# Reading a nanobody interface on a dioxygenase

A tryptophan, set in a loop just ahead of a helix, was the landmark of this site on an Fe2OG dioxygenase domain-containing protein. The binder facing it was a nanobody. Every structure and binding effect described here, however reasonable it looks, was computed and not measured.

Target sequence: MAAVPSEPDQHGLFDMPEPPREPVDLPSGARFLPDWLTMDQQQWIVRQYRQWRNGPVPPRRPRYGSGQMSVEMLSLGWHWAGNGFSRNAVDVNNARILPMPDWAVKVGRMVTGDPTYTPDSLLANHYGPGATMGMHRDADESSPAPVVSLSIGDTCRFRFGNAETRTKPYTDVELRSGDAFVFGGPARWNFHGVPRVLDGTAPDECGITGRLNITMRVTGMDS

Starting nanobody: EVQLLESGGGEVQPGGSLRLSCAASGFTFSIYAMSWYRQAPGKQREWVSTIFYNGHAKYAESVKGRFTISRDNAKNTLYLQMSSLRAEDTAVYYCAKVLLIMSDSGSVTNYYYWGQGTLVTVKP

Structure prediction before any mutation:
């Protein structure tokens, strides 16, 4: 009796284009943009992050209340120290932080679909082994402008919740290298977090281990 | 890979209307801004209109109130409804998708994927 491979088994894995990822039901004001960054853009951003790490303000794991975050963080524009914004890295070495890059403002405008969007803070979050981020909301800003998130490296489970609790209802989104996520309007103040990073899932071409997240915000500090 | 194919051009009298279409493939159309540009004979290519993925639209001053950009994300199609056409609207119209290019110096420039264009002729 001859075994005849099915069409997917014989040709599908090598010849089939990767299908677009399915839309995710998200609260109004939240949007998932899969595969938004090209690999060249991802590699370029990783090189920028390496330069920032070796610049005047190295990354650290911020303290917040009595705890310490497991994620390494570095800011440009306005420095986030876990409880507010400053022009200086008050929780590191008190050095003046680097300015908000023009390229990030341009990316933010494209991702939000708003040509007037002018983020003034970029937060680089680098997740190493075992790093997570608990459910929180970005509430230190006085501006209601959207938050933009770019993902590079390891895939994460991103949990996007509601504005009232740190628990249900929520939607989990798989964010892979090159994905963008934006939330604003009715969803601007929703709790969100990263309960899991899938270790070792980064495309080799990215040139980074772990997950690098670039988060852009309008702080309201320059009003 | 990225493919843009314009259609709907033709000859019209002044004050007439045309609807241009652009069929897009090779990328996830619904998450990117899309633009129309035009190029009159002997002139540089000029921006006409942009529509963001969320439906927000911007227009060159010369076409405001006469042209309407729209998109059908389910059909991967971009449209330009042109009304009250004038002789100066005569041009080849191009559908465009922008890609941001980051240089070694940290500057950002725009690279455009273009269609082949569709000719609009408004008779004098």
């Amino acid at each position: 009796m001859a075994a005849v491979p099915s069409e997917p088994d014989q040709h599908g894995l090598f010849d089939m284009p990767e299908p677009p990822r399915e839309p995710v039901d998200l609260p109004s004001g939240a949007r998932f943009l899969p595969d938004w960054l090209t690999m060249d853009q991802q590699q370029w951003i990783v090189r920028q992050y390496r330069q920032w790490r070796n610049g005047p303000v190295p990354p650290r794991r911020p303290r917040y209340g009595s705890g310490q975050m497991s994620v390494e963080m570095l800011s440009l524009g306005w420095h986030w120290a876990g409880n507010g914004f400053s022009r200086n890295a008050v929780d590191v070495n008190n050095a003046r932080i680097l300015p908000m890059p023009d390229w990030a403002v341009k990316v933010g405008r494209m991702v939000t679909g708003d040509p007037t969007y002018t983020p003034d803070s970029l937060l680089a979050n680098h997740y190493g082994p075992g790093a997570t981020m608990g459910m929180h909301r970005d509430a230190d800003e006085s501006s209601p402008a959207p938050v933009v998130s770019l993902s590079i490296g390891d895939t994460c489970r991103f949990r996007f919740g509601n504005a009232e609790t740190r628990t249900k209802p929520y939607t989990d989104v798989e964010l892979r290298s090159g994905d963008a996520f934006v939330f604003g309007g009715p969803a601007r103040w929703n709790f969100h977090g990263v309960p899991r990073v899938l270790d070792g899932t980064a495309p080799d071409e990215c040139g980074i281990t772990g997950r690098l997240n670039i988060t852009m915000r309008v702080t309201g500090m320059d009003s | 890979e990225v493919q843009l194919l314009e259609s709907g051009g033709g000859e019209v009298q002044p004050g007439g209307s045309l609807r241009l279409s652009c069929a897009a493939s090779g990328f996830t159309f619904s998450i990117y801004a899309m633009s129309w540009y035009r190029q009159a004979p002997g002139k540089q290519r000029e921006w006409v209109s942009t529509i963001f993925y969320n439906g927000h639209a911007k227009y060159a001053e010369s076409v405001k109130g006469r042209f309407t950009i729209s998109r059908d994300n389910a059909k991967n199609t971009l449209y330009l409804q042109m009304s009250s056409l004038r002789a100066e609207d005569t041009a080849v119209y191009y559908c465009a998708k922008v890609l941001l290019i980051m240089s070694d110096s940290g500057s950002v420039t725009n690279y455009y994927y273009w269609g082949q264009g569709t000719l609009v002729t408004v008779k004098p």

Residues were numbered sequentially along each chain, with no antibody numbering scheme. The landmark was target W36, and the binder's CDR1 rested against it. CDR2 covered the end of a target helix and the loop beyond, from V111 to P115, while CDR3 reached the helical residues Q41, W44, W103 and K106. Each step altered the best design so far, which we call the template.

## 1. Y32R

Replacing Y32 in CDR1 with arginine increased predicted affinity. Like the tyrosine, the arginine lay against target W36 and hydrogen-bonded to the backbone of D35 and W36. The differences appeared nearby: binder T28 and I31 gained contact with target P23, while binder S30 lost its backbone hydrogen bond to target R31. The benefit may therefore have come from a resettling of the loop. R32 entered the template.

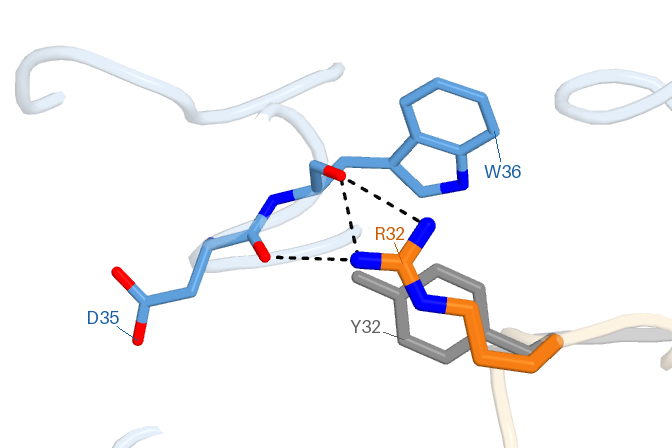
Y32R beside target D35 and W36, with the old side chain in gray, the new one in orange and target residues in blue. In every panel, a dashed line is a polar contact in that particular model; the text counts only contacts that most of the models share.

## 2. N54E

N54E, in CDR2, was predicted to impair binding severely. The asparagine had fitted against target G113 and hydrogen-bonded to the backbone of T112 and G113. With glutamate, no reliable binding pose emerged. An amide can donate hydrogen bonds to backbone carbonyls, whereas a carboxylate cannot, which probably accounted for the loss.

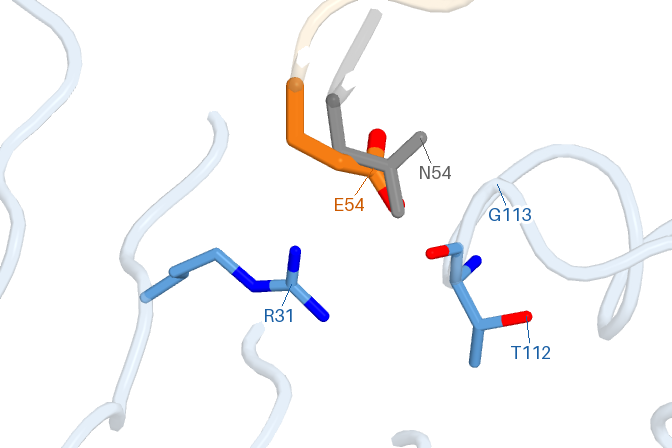
N54E with target R31, T112 and G113.

## 3. L100D

In CDR3, L100D made predicted affinity far lower. The leucine had touched target M110 while its backbone bonded to target Q41. The variant could not be placed with confidence, plausibly because a charge is costly to bury against a methionine.

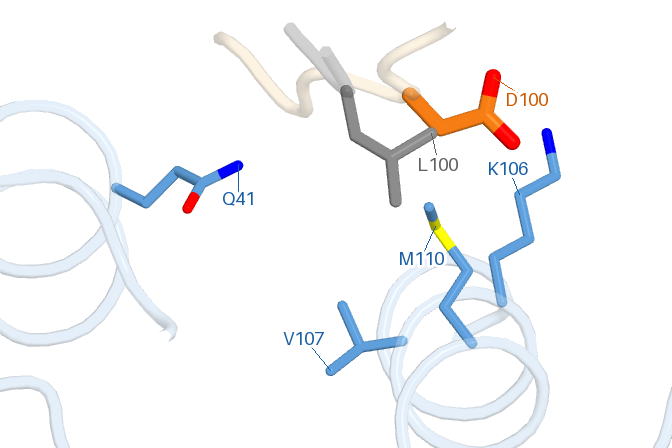
L100D laid onto the template's pose, with target Q41, K106, V107 and M110.

## 4. R32Y/V108Q

Restoring tyrosine at position 32 while changing V108 in CDR3 to glutamine was expected to hurt badly. In the template, R32 had engaged target D35 and W36, and V108 had rested on target W103 and K106. The double variant gave no dependable complex. Tyrosine had been compatible with a bound pose at the start, which cast suspicion on the glutamine, but this step could not separate the two.

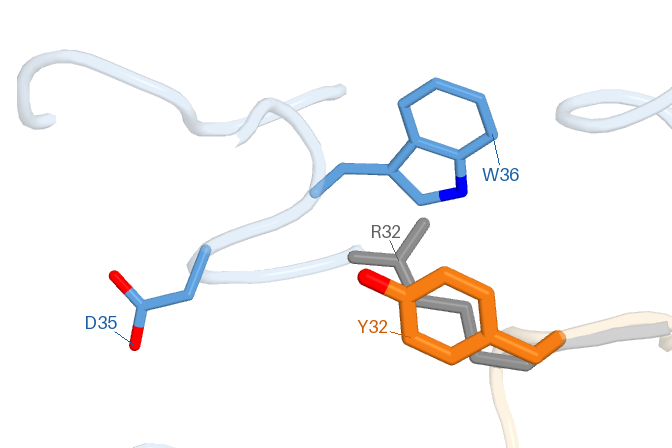
R32Y laid onto the template's pose, with target D35 and W36.

## 5. V108Q

On its own, V108Q sharply decreased predicted affinity. The valine's fit against target W103 and K106 again gave way to an uncertain pose, so this substitution was enough to explain the previous result. An indole ring and the hydrocarbon stem of a lysine presumably suited a compact, nonpolar neighbor better than a longer amide.

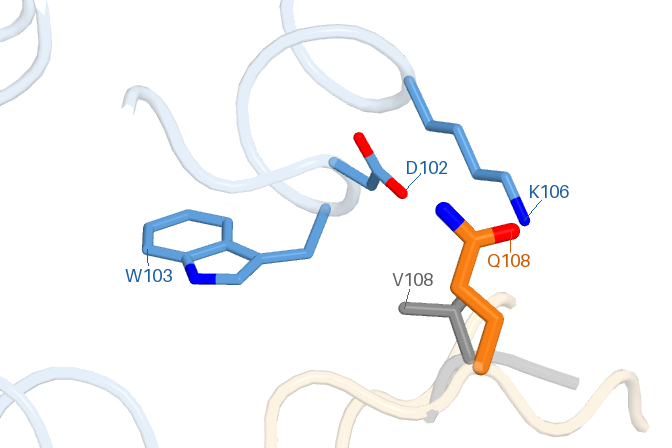
V108Q overlaid on the template's pose, with target D102, W103 and K106.

## 6. L100R

Arginine in place of L100 was predicted to be very harmful. Leucine had supplied contact with target M110 and a backbone bond to Q41, whereas the arginine variant had no convincing orientation. Both charges had now fared poorly here, suggesting that the position needed a hydrophobic side chain.

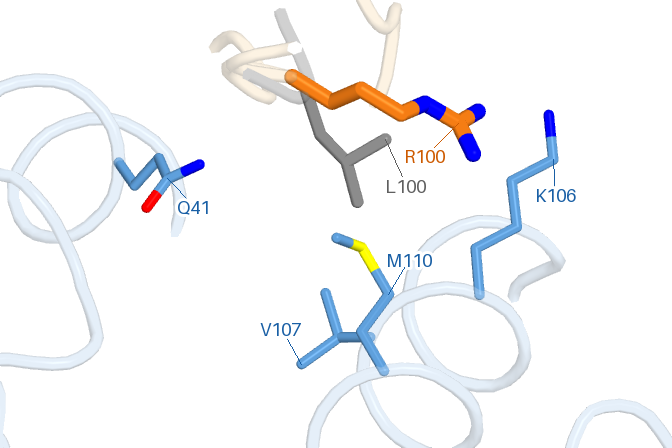
L100R overlaid on the template's pose, with target Q41, K106, V107 and M110.

## 7. D104P

Predicted affinity decreased steeply with D104P in CDR3. The aspartate had formed a salt bridge with target R47, and the proline variant yielded no trustworthy pose. Proline both removes the charge and restricts the backbone, so either the lost ion pair or a distorted loop could have been responsible.

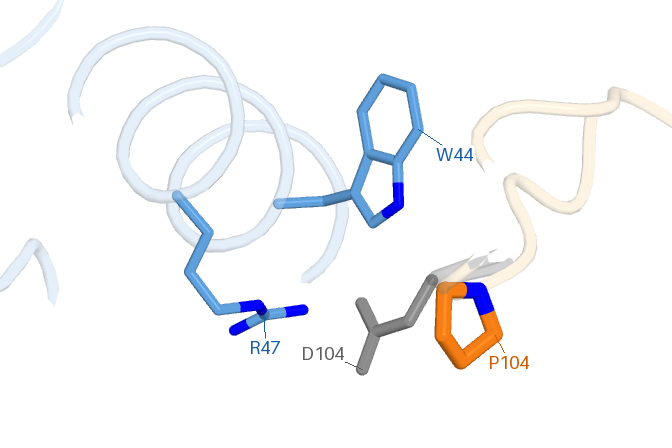
D104P with target W44 and R47.

## 8. V108H

Histidine at position 108 was predicted to impair binding greatly. Where valine had nestled against target W103 and K106, the model no longer settled on an interface. Histidine, like glutamine, is larger and more polar than valine, and these variants left open which property mattered more.

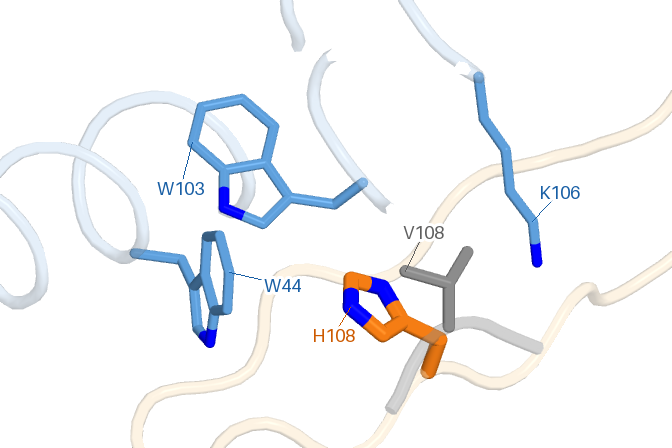
V108H laid onto the template's pose, with target W44, W103 and K106.

## 9. Y53R

Back in CDR2, Y53R left predicted affinity much lower. The tyrosine had contacted target R31, L33, V111, T112 and G113, and hydrogen-bonded to the V111 backbone. No credible pose remained with arginine. Losing the ring and bringing a positive charge near target R31 were both likely liabilities.

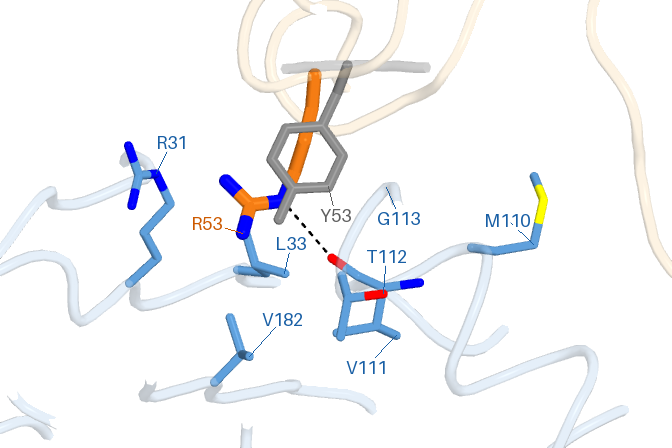
Y53R among target R31, L33, M110, V111, T112, G113 and V182.

## 10. Y53E

The opposite charge, Y53E, was also expected to hurt severely. Glutamate might in principle have paired with target R31, but no reliable arrangement replaced the tyrosine's broad contacts. Repulsion alone thus seemed an incomplete account of this position, and the missing aromatic surface offered a common explanation.

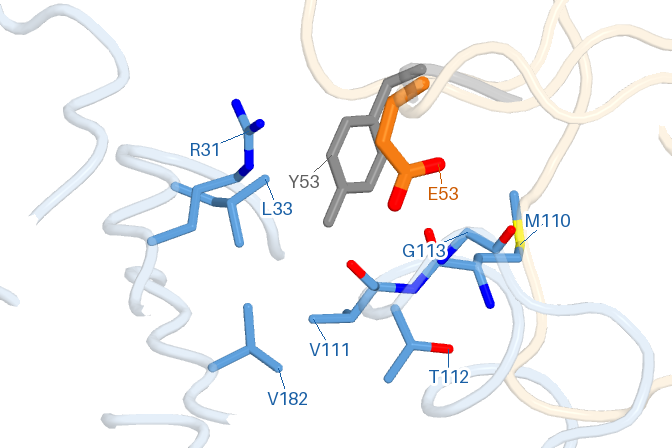
Y53E laid onto the template's pose, among target R31, L33, V111, T112 and G113.

## 11. K58I

K58I, in CDR2, was predicted to improve binding. The lysine had leaned on target P115, which the isoleucine only grazed, so the contacts did not explain the gain. I58 joined R32 in the template.

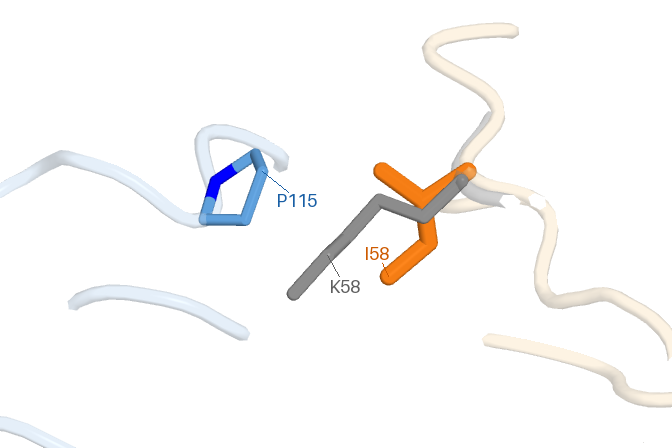
K58I beside target P115.

## 12. F52N

With F52N in CDR2, predicted affinity was far lower. The phenylalanine had covered target G113 and P115. Asparagine kept the G113 contact and added a hydrogen bond to the backbone of target T112, but no longer reached P115. Its neighbors suffered too: binder Y53 lost its packing against T112, and binder N54 lost both its packing and its hydrogen bond with G113. The ring apparently helped seat the whole loop, and a new hydrogen bond did not compensate.

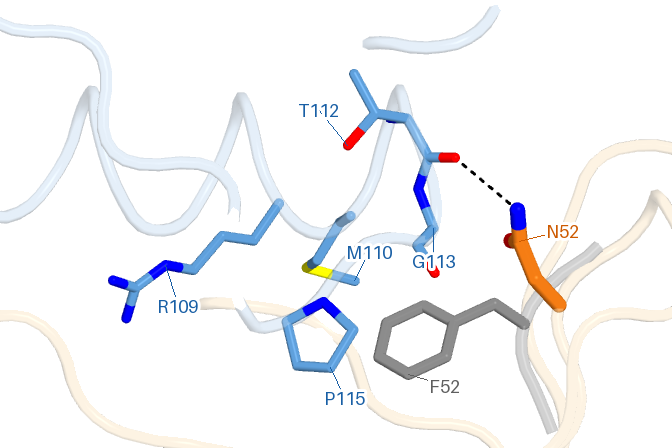
F52N with target R109, M110, T112, G113 and P115.

## 13. I31T/Y53N

Pairing I31T in CDR1 with Y53N in CDR2 was predicted to be highly harmful. The isoleucine had touched target P23, L33 and W36; threonine packed only against L33, with a backbone hydrogen bond to W36. At position 53, asparagine traded the tyrosine's packing for hydrogen bonds to target R31 and the backbone of M110 and V111. Polar contacts again seemed a poor exchange for nonpolar surface, although neither substitution could be blamed separately.

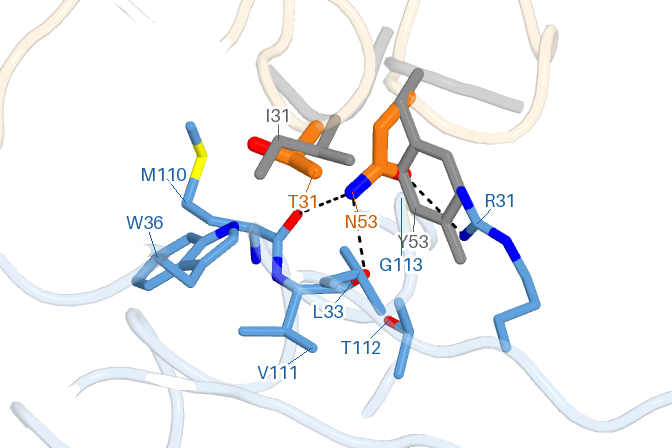
I31T/Y53N with target R31, L33, W36, M110, V111, T112 and G113.

## 14. L100I

Changing L100 to its isomer, isoleucine, decreased predicted affinity, though less drastically than the charged substitutions had. The backbone bond to target Q41 survived, while side-chain contact shifted from target M110 to K106. Isoleucine branches closer to the backbone, so shape probably mattered here in addition to hydrophobicity. The template kept leucine.

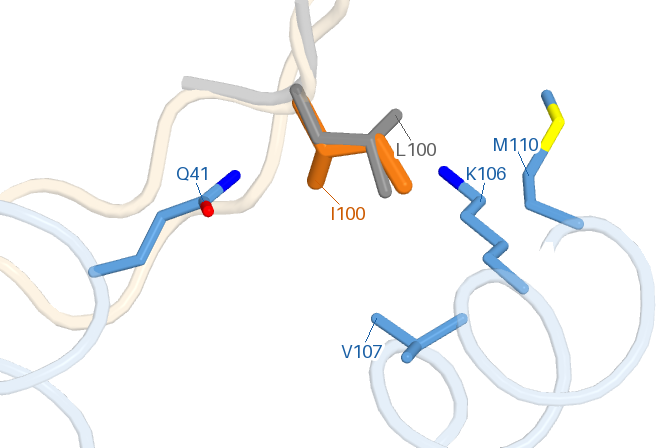
L100I with target Q41, K106, V107 and M110.

## 15. Y53W/M102F

Predicted affinity was higher with Y53W in CDR2 and M102F in CDR3. The tryptophan retained contact with target R31 and T112 and the hydrogen bond to the V111 backbone, but gave up packing against L33, V111 and G113. The phenylalanine kept the methionine's contacts with target Q41 and W44 and extended to W103 and V107. Binder L100 also gained contact with target V107. Fuller packing between the target's helices was a plausible cause, but neither substitution was tested alone. Both were carried forward.

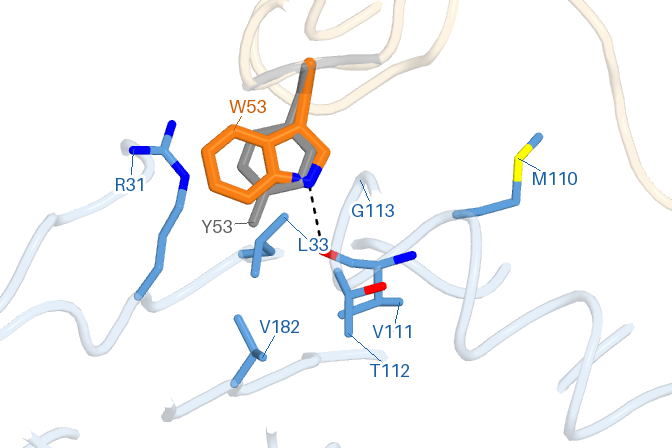
Y53W among target R31, L33, M110, V111, T112, G113 and V182.

## The resulting design and what the target asked for

The best design carried Y32R/Y53W/K58I/M102F, and its predicted affinity was far higher than that of the start, with a confidently modelled interface.

Final nanobody: EVQLLESGGGEVQPGGSLRLSCAASGFTFSIRAMSWYRQAPGKQREWVSTIFWNGHAIYAESVKGRFTISRDNAKNTLYLQMSSLRAEDTAVYYCAKVLLIFSDSGSVTNYYYWGQGTLVTVKP

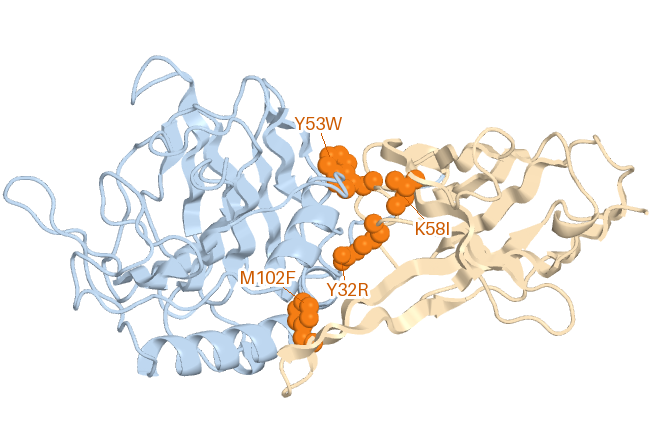
The final complex, with the target in pale blue, the binder in pale orange and side chains that differ from the start as orange spheres.

The predictions favored a binder that covered this site with well-fitted nonpolar side chains. In CDR3, that meant leucine at 100, a compact valine at 108 and, as part of a paired substitution, phenylalanine at 102, all against the target's helices. In CDR2, it meant aromatic rings at 52 and 53, near target P115 and R31 respectively, with isoleucine preferred to lysine at the peripheral position 58. In CDR1, the favored design set I31 and R32 against target W36.

Polar residues were favored where they had specific partners: binder R32 and N54 with the target's backbone, and binder D104 with target R47. The predictions argued against charges at 53 or 100, glutamate at 54, proline at 104, larger polar residues at 108, and exchanging a well-packed ring for a small hydrogen-bonding side chain.